# Designing an antibody against a Riemerella DNA-packaging protein

The target was a DNA-packaging protein from Riemerella, or possibly one domain of it.

Target sequence: MRISKQLKEKLRPDKIKSALCLELDISRSTLNRWLSKENDKIANLIVIDAINKITGLTQEEIFEKKQK

The binder was an antibody Fv with a heavy chain (HC) and a light chain (LC), each numbered sequentially.

Starting design: VH: QVKLVESGGGVVQPGRSLRLSCEASGFTSSNIPIHWVRQAPGKGLEWVAVISGAESRIYYADSVKGRFTISRDNSKNTVFMQMDSLRAEDTAVYYCHRFRIFDDDPLDYWGQGTLVTVSS VL: DIQMTQSPSTLSASVGDRVTITCRASQSIGIWLAWYQQKAGKAPKLLIYKASSLHSGVPSRFSGSGSETDFTLTISSLQPDDVATYYCQQTNSYPLTFGQGTKVEIK

Structure prediction before any mutation:
């Protein structure tokens, strides 16, 4: 799955990235790697719930919609 | 050189309390996620709780929620689990387990366990 | 809560046999499954993470497969050192539930 542009924009501030890294026990470099490519780590309910808690985005808003 | 040591187990009557400790040494970071996993005699593993990253992120299994409280003292590299209102069903060996879900090839460390026996 | 059901409960096999243990989740967990080995009187140890990735230091005769709800641990050639109880654990959502275990014996 690919992450949406909306999620990339919400995570742009360093403060928000740091909060998500603390919530998930991951490094900043790990988070940046997830955000730059499709990654199996985001397709995990713990990750989706953490993103929702930190950014307010729903699961539908987190992922890029498949066209056609 | 990396080590987890549980302590605080013992024999108590139902309704009483115990406090378990998990002391971590040899880790390079104070933000060590620690899970508690228990195993009743002759039975399987049961996940109980986690304190994850900073101490503000804590999750419990339903079977212990409201009775067990996990906390951490970073100055001692120690995680605690206060177990109140103990029941016979809580009788188990309690392990602390270092496990970061999202690591590739996660470091897997377990203590040797501490026995809690709840009987009248 | 996600329930994890292992099969069989007990397995008896000869040295050199191929051994297969299964784990079924009550709902999809993607690839978020770990396998552990526990020898009598010892703490468990990690064998497999993310369904199929071998933890470093684990013999290559161990392998894992599956996704979504159906998962398998395989020992390609059973050794005496493999006498143990094996557990799956889902790591997709809290609580991180274990299967009930599979005891492997040598006959």
């Amino acid at each position: 799955m690919r992450i949406s542009k909306q999620l990339k924009e919400k995570l742009r501030p360093d403060k928000i990235k740091s909060a998500l890294c603390l919530e998930l026990d991951i490094s900043r470099s790990t988070l940046n790697r997830w955000l730059s490519k499709e990654n199996d780590k985001i397709a995990n309910l713990i990750v989706i719930d953490a993103i929702n808690k930190i950014t307010g985005l729903t699961q539908e808003e987190i992922f890029e919609k498949k066209q056609k | 050189q990396v080590k987890l040591v549980e302590s605080g187990g013992g024999v108590v009557q139902p309704g009483r309390s115990l406090r378990l400790s998990c002391e971590a040494s040899g880790f390079t970071s104070s933000n060590i996620p620690i899970h508690w996993v228990r195993q009743a005699p002759g039975k399987g593993l049961e996940w109980v709780a986690v304190i994850s990253g900073a101490e503000s992120r804590i999750y419990y299994a339903d079977s212990v929620k409201g009775r067990f409280t996990i906390s951490r003292d970073n100055s001692k590299n120690t995680v605690f689990m206060q177990m109140d209102s103990l029941r016979a069903e809580d009788t188990a060996v309690y392990y602390c387990h270092r496990f970061r879900i999202f690591d590739d090839d996660p470091l897997d460390y377990w203590g040797q366990g501490t026995l809690v026996t709840v009987s009248s | 809560d996600i329930q994890m059901t292992q099969s069989p409960s007990t397995l008896s096999a000869s040295v050199g046999d191929r051994v297969t243990i299964t784990c079924r989740a009550s709902q999809s967990i993607g690839i978020w499954l770990a396998w552990y080995q526990q020898k009598a009187g010892k703490a468990p140890k990690l064998l497999i993470y993310k369904a199929s990735s071998l933890h470093s230091g684990v013999p290559s005769r161990f392998s894992g497969s599956g996704s979504e709800t159906d998962f398998t641990l395989t020992i390609s050639s059973l050794q005496p050192d493999d006498v143990a109880t094996y557990y799956c654990q889902q790591t997709n959502s809290y609580p991180l539930t274990f299967g009930q275990g599979t005891k492997v014996e040598i006959k």

The starting site spanned target L22 to I26, including acidic E23 and D25, along with W34 and a stretch from D40 to V47 ending in hydrophobic side chains. All structures and binding outcomes here were computed, not measured. Each design was compared with the template, the best design up to that point.

## Design 1

With HC F102E + LC I31R + LC K50S, predicted affinity decreased. HC F102 had packed against target I26, W34, N44, I46 and V47, whereas glutamate hydrogen-bonded to target S27 and T30. LC R31 formed a salt bridge with target D40, while LC S50 gave one up. Withdrawing a ring from a largely hydrophobic patch was a plausible cause, though not an isolated one.

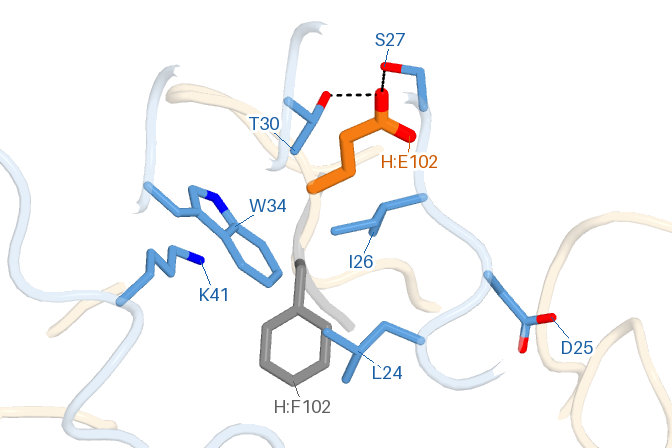
HC F102E near target I26, S27, T30 and W34, with the old side chain gray, the new one orange and target residues blue. In every panel, a dashed line is a polar contact in that particular model; the text counts only contacts that most of the models share.

## Design 2

Following LC W32M + LC S93V, the modelled complex was far less stable. LC W32 had lain against target K41 and N44 and hydrogen-bonded to the backbone of A43; methionine only grazed N44. LC V93 still packed on target L45, as serine had, so loss of the broad indole ring seemed the likelier explanation.

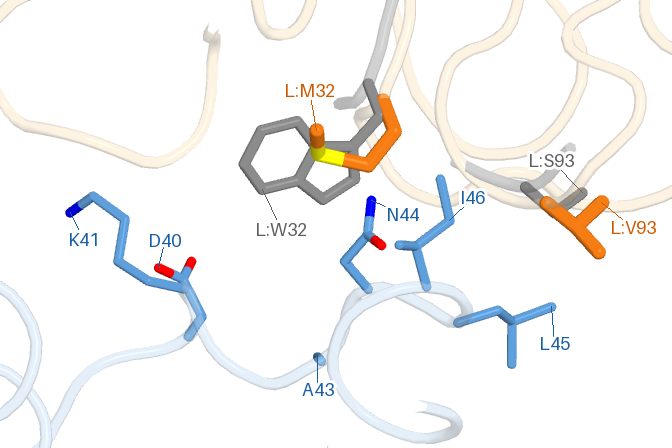
LC W32M + LC S93V near target K41, A43, N44 and L45.

## Design 3

Grafting HC I101R onto the template loosened its predicted grip. The isoleucine, in CDR-H3, had only brushed target I46, and arginine found no lasting partner. Yet the pose shifted: HC F102 left target I26 and W34, and HC R100 lost its hydrogen bond to the target D25 backbone. The isoleucine probably mattered by positioning its neighbours.

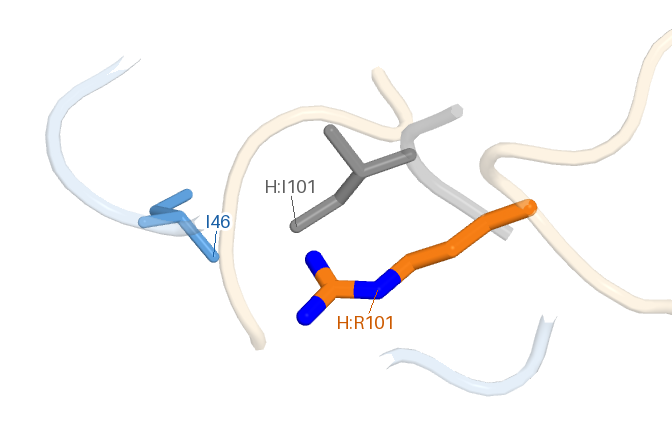
HC I101R near target I46.

## Design 4

Carrying HC P33K + HC F102H + LC I31N, the binder was expected to track the template closely, and the changes were not kept. HC H102 preserved packing on target W34, I46 and V47 and hydrogen-bonded to N44, suggesting that another ring could serve here. HC K33 lay against target D25 as proline had, while LC N31 lost contact with target D40.

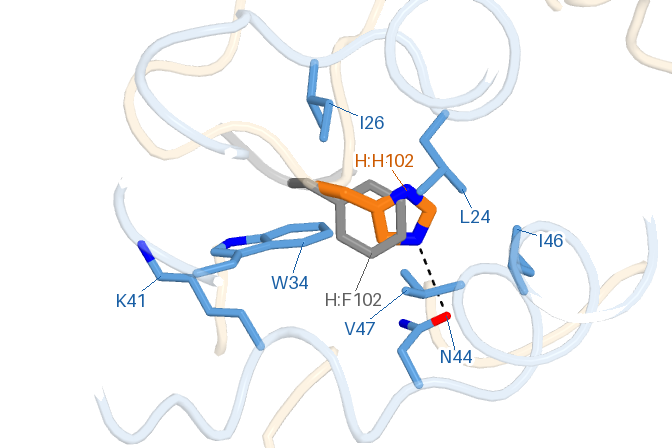
HC F102H near target W34, N44, I46 and V47.

## Design 5

The variant HC R57N + LC N92L + LC Y94F was predicted to be strongly destabilizing for binding. In the template, HC R57 formed a salt bridge with target E23, LC N92 hydrogen-bonded to the backbone of target L45 and I46, and LC Y94 packed on I46. The variant could not be placed reliably on the target, so its contacts offered no explanation.

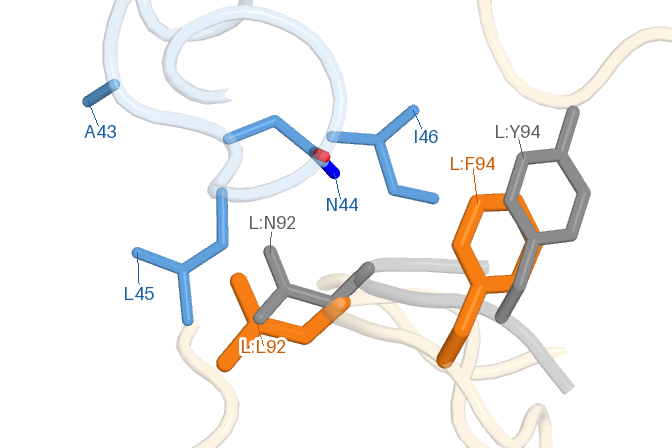
LC N92L + LC Y94F near target N44, L45 and I46.

## Design 6

With LC T91Y, predicted binding went up, and this design became the template. Both residues hydrogen-bonded to target N44 through their backbone, so direct contacts did not explain the gain. Elsewhere, HC S52 reached target E23, HC R57 target K53 and HC Y59 target D49, but those contacts had also appeared in design 4 without benefit. The larger side chain may have braced the binder's loops.

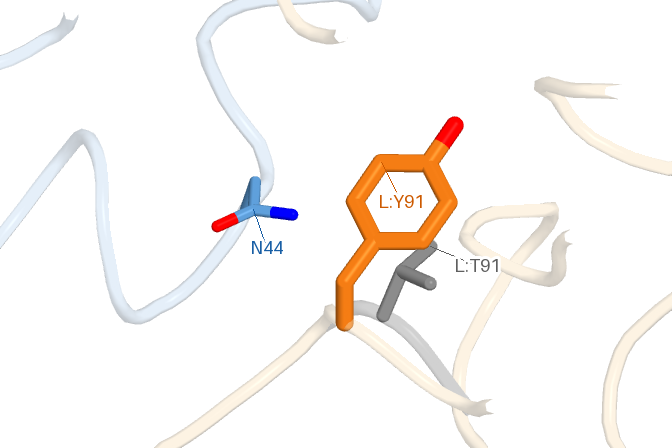
LC T91Y near target N44.

## Design 7

On introducing HC G53R + HC R98H + HC D104S, computed affinity fell. HC R53, replacing a glycine with little contact, packed on target L22 and formed a salt bridge with D25. However, HC H98 surrendered the template's own bridge to D25, and HC S104 lost bridges to target R33 and K41. The new charge pair apparently did not compensate for those removed.

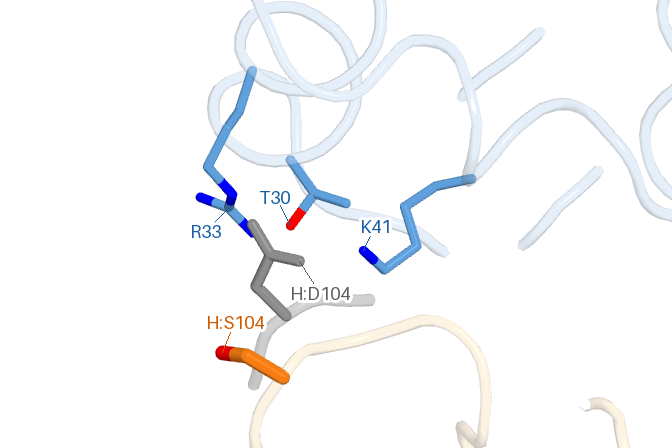
HC D104S near target T30, R33 and K41.

## Design 8

After HC S52K + LC Y91N + LC Y94A, the predicted complex was less stable. HC K52 hydrogen-bonded to the backbone of target E23, replacing serine's bond to that residue. LC N91 kept the backbone bond to target N44 but lacked the ring, and LC A94 no longer reached target I46. Removing aromatic bulk from CDR-L3 may have been responsible.

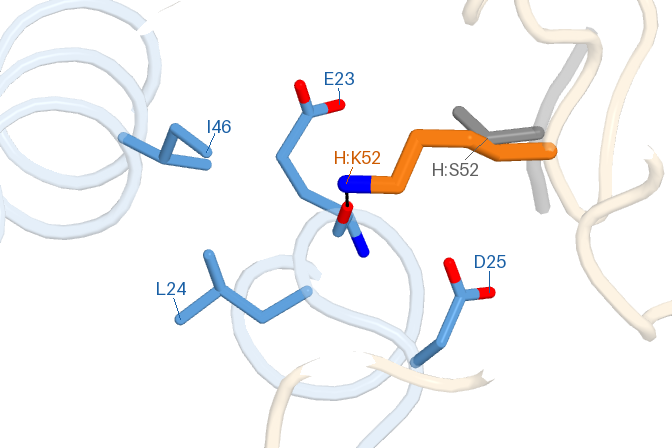
HC S52K near target E23, L24 and D25, with the old binder laid onto the new pose.

## Design 9

Adding HC R57F + HC R100N weakened the modelled hold on the target. HC F57 packed on target E23 and L24 but could not reproduce arginine's salt bridge to E23, and its hydrogen bond to the target K53 backbone was also lost. HC N100 no longer rested against target D25. Both changes removed positive charge beside acidic residues, a likely shared cost.

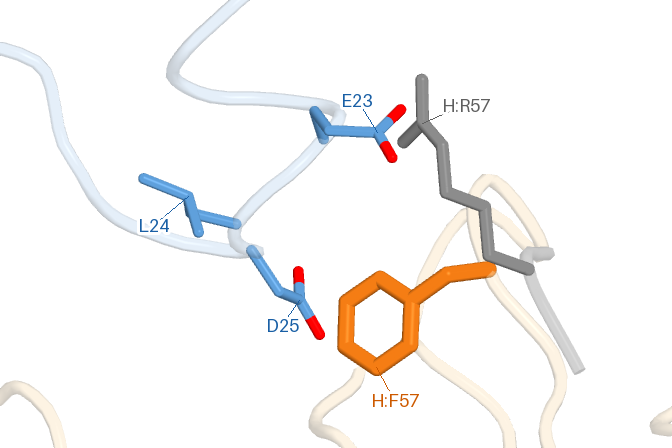
HC R57F near target E23, L24 and D25, with the old binder laid onto the new pose.

## Design 10

With HC I32K + HC S52M included, the binder was predicted to outbind the template, which it replaced. HC K32, like isoleucine, made only marginal contact with target D25, and HC M52 exchanged a hydrogen bond to target E23 for a glancing touch. These contacts did not account for the improvement, although lysine may have offered longer-range attraction to the acidic patch.

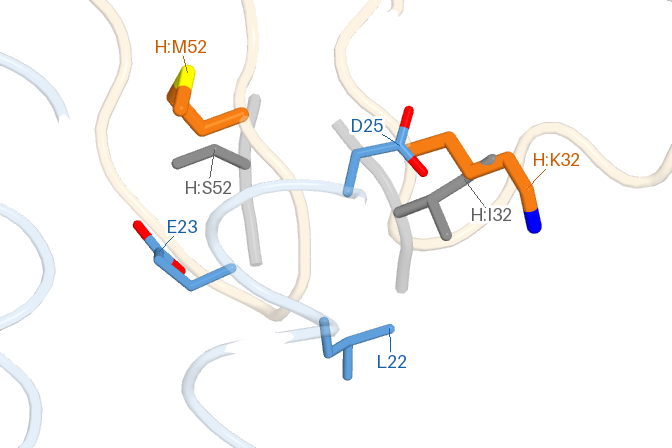
HC S52M + HC I32K near target L22, E23 and D25.

## Design 11

The combination HC A54G + HC D104M was computed to be roughly neutral for binding and was set aside. HC G54 gave up packing on target L22. HC M104 packed on target R33 in place of aspartate's salt bridge there and hydrogen bonds to T30, but also removed a negative charge near target E38. Losses and gains may have balanced; acidity at this position appeared dispensable.

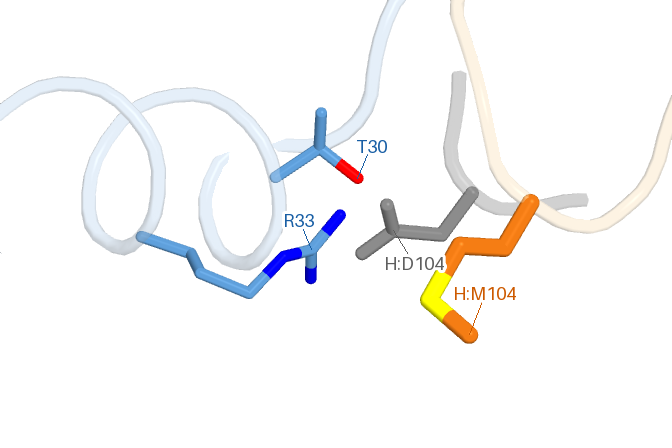
HC D104M near target T30 and R33.

## Design 12

With LC S53N, predicted binding stayed put, as did the template. Neither serine nor asparagine at this CDR-L2 position held a steady contact with the target, consistent with a mild polar exchange outside the interface.

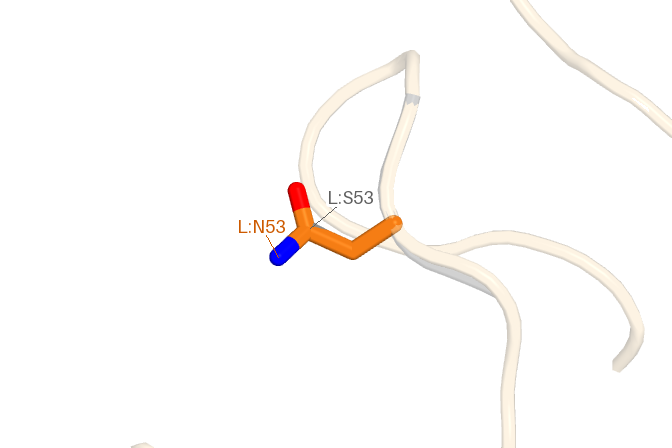
LC S53N, with no target residue close enough to be drawn.

## Design 13

Given HC D103N + LC S93L, expected affinity remained about the same, and the template was retained. HC N103 reproduced aspartate's packing on target I26 and hydrogen bonds to S27 and T30. Those hydroxyl-bearing partners can bond with an amide as well as a carboxylate, so charge seemed unnecessary. LC L93 packed on target L45, as serine had.

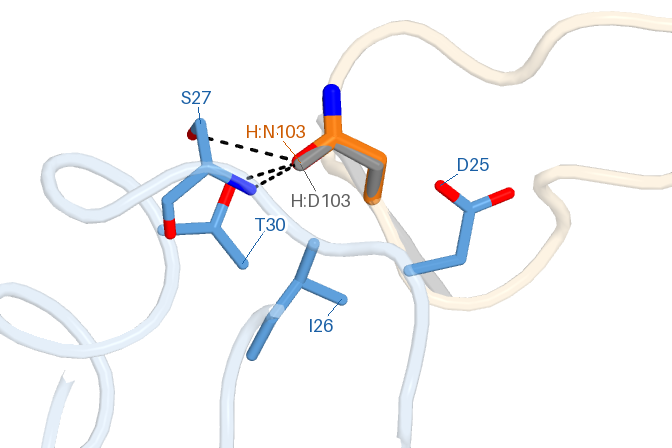
HC D103N near target I26, S27 and T30.

## Design 14

Following HC D103L, the modelled complex was less stable. Leucine resembles aspartate in shape, but its side chain cannot form hydrogen bonds. The links to target S27 and T30 disappeared, and only slight contact with I26 remained. Read beside design 13, this single change indicated that the position needed a polar tip.

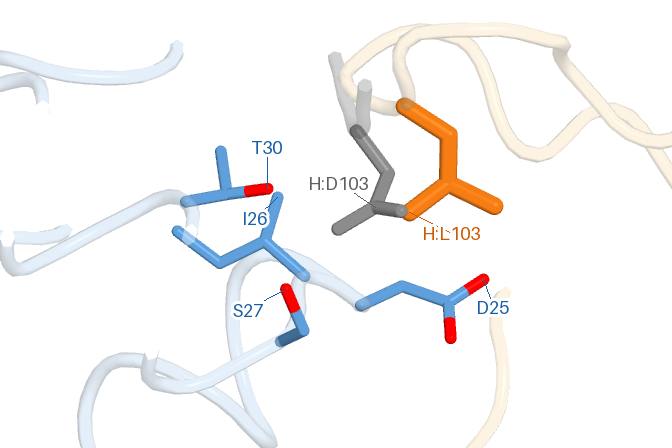
HC D103L near target I26, S27 and T30.

## Design 15

Grafting on HC R57A + LC W32H + LC N92I greatly loosened the predicted grip. HC A57 lost salt bridges to target E23 and D49. LC H32 contacted target N44 but lost tryptophan's hold on K41 and A43. LC I92 kept the backbone pairing with target L45 and I46 and added packing on N44. The arginine and tryptophan were therefore the likelier losses, in line with earlier replacements of each.

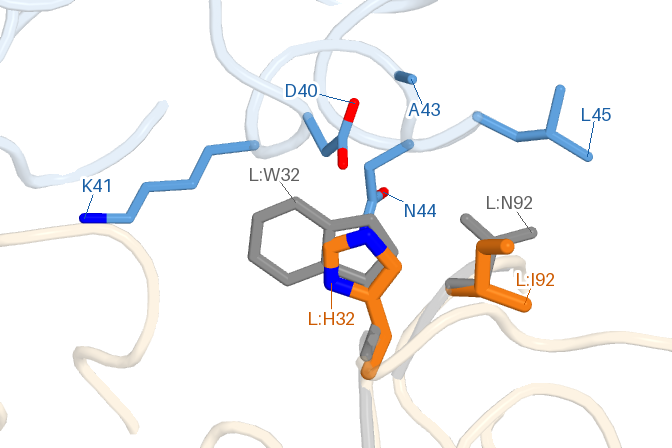
LC W32H + LC N92I near target K41, A43, N44 and L45.

## Design 16

Bearing LC I31G + LC Y91F + LC S93F, the binder was expected to perform much like the template, which was kept. LC F91 preserved the backbone bond to target N44, suggesting that tyrosine's hydroxyl was dispensable. LC G31 lost packing on target K41, while LC F93 lay against target L45 like its smaller predecessor, with no evident return on the added bulk.

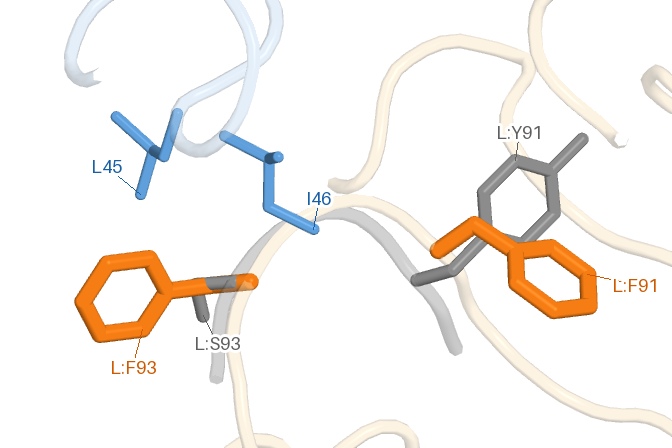
LC Y91F + LC S93F near target L45 and I46.

## Design 17

The variant HC P33Q + LC N92F + LC S93A was predicted to stabilize binding and became the template. HC Q33 kept proline's packing on target D25 and added hydrogen bonds to the target E23 backbone and, through its own backbone, to D25. Proline lacks the backbone NH that can donate such a bond. LC F92 packed on target N44 and L45 while preserving the backbone pairing with L45 and I46, and LC A93 still touched L45. Better hydrogen bonding and packing could both have contributed.

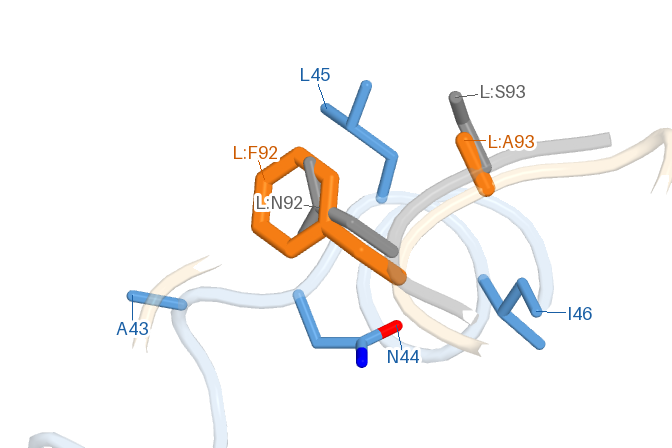
LC N92F + LC S93A near target N44, L45 and I46.

## What the predictions favored

Design 17 was the best overall, carrying HC I32K + HC P33Q + HC S52M + LC T91Y + LC N92F + LC S93A. Its interface was modelled with confidence, and its predicted binding far exceeded that of the starting design.

Final design: VH: QVKLVESGGGVVQPGRSLRLSCEASGFTSSNKQIHWVRQAPGKGLEWVAVIMGAESRIYYADSVKGRFTISRDNSKNTVFMQMDSLRAEDTAVYYCHRFRIFDDDPLDYWGQGTLVTVSS VL: DIQMTQSPSTLSASVGDRVTITCRASQSIGIWLAWYQQKAGKAPKLLIYKASSLHSGVPSRFSGSGSETDFTLTISSLQPDDVATYYCQQYFAYPLTFGQGTKVEIK

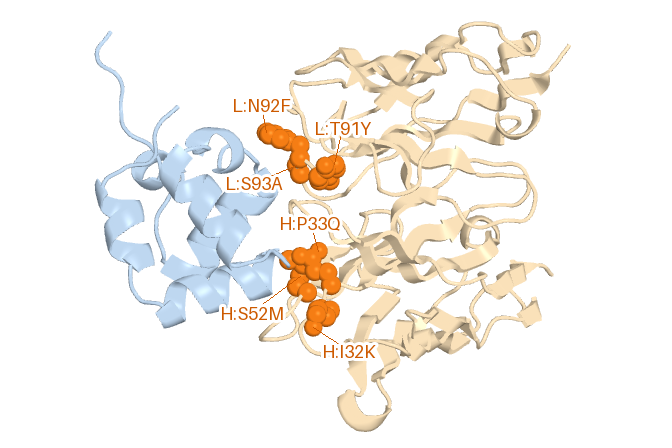
The final complex, with the target pale blue, the binder pale orange and side chains that differ from the start as orange spheres.

Around target E23 and D25, the predictions favored positive charge and hydrogen-bond donors: HC R57, R98 and R100, joined by HC Q33. Target S27 and T30 were best met by a polar side chain at HC 103, either aspartate or asparagine.

The rest of the site favored rings. Phenylalanine, or perhaps histidine, at HC 102 covered target W34, I46 and V47, and LC W32 covered target K41 and N44. In CDR-L3, the predictions favored tyrosine or phenylalanine at LC 91, with LC F92 and Y94 against target N44 to I46 and the backbone pairing intact. LC 31, 53 and 93 and HC 104 appeared more tolerant.

The clearest changes to avoid were arginine at HC 101 and leucine at HC 103, each of which lowered predicted binding alone. Replacing HC R57 or LC W32, shrinking LC Y94 or placing an acid at HC 102 also looked unfavorable, although those lessons came from combined changes.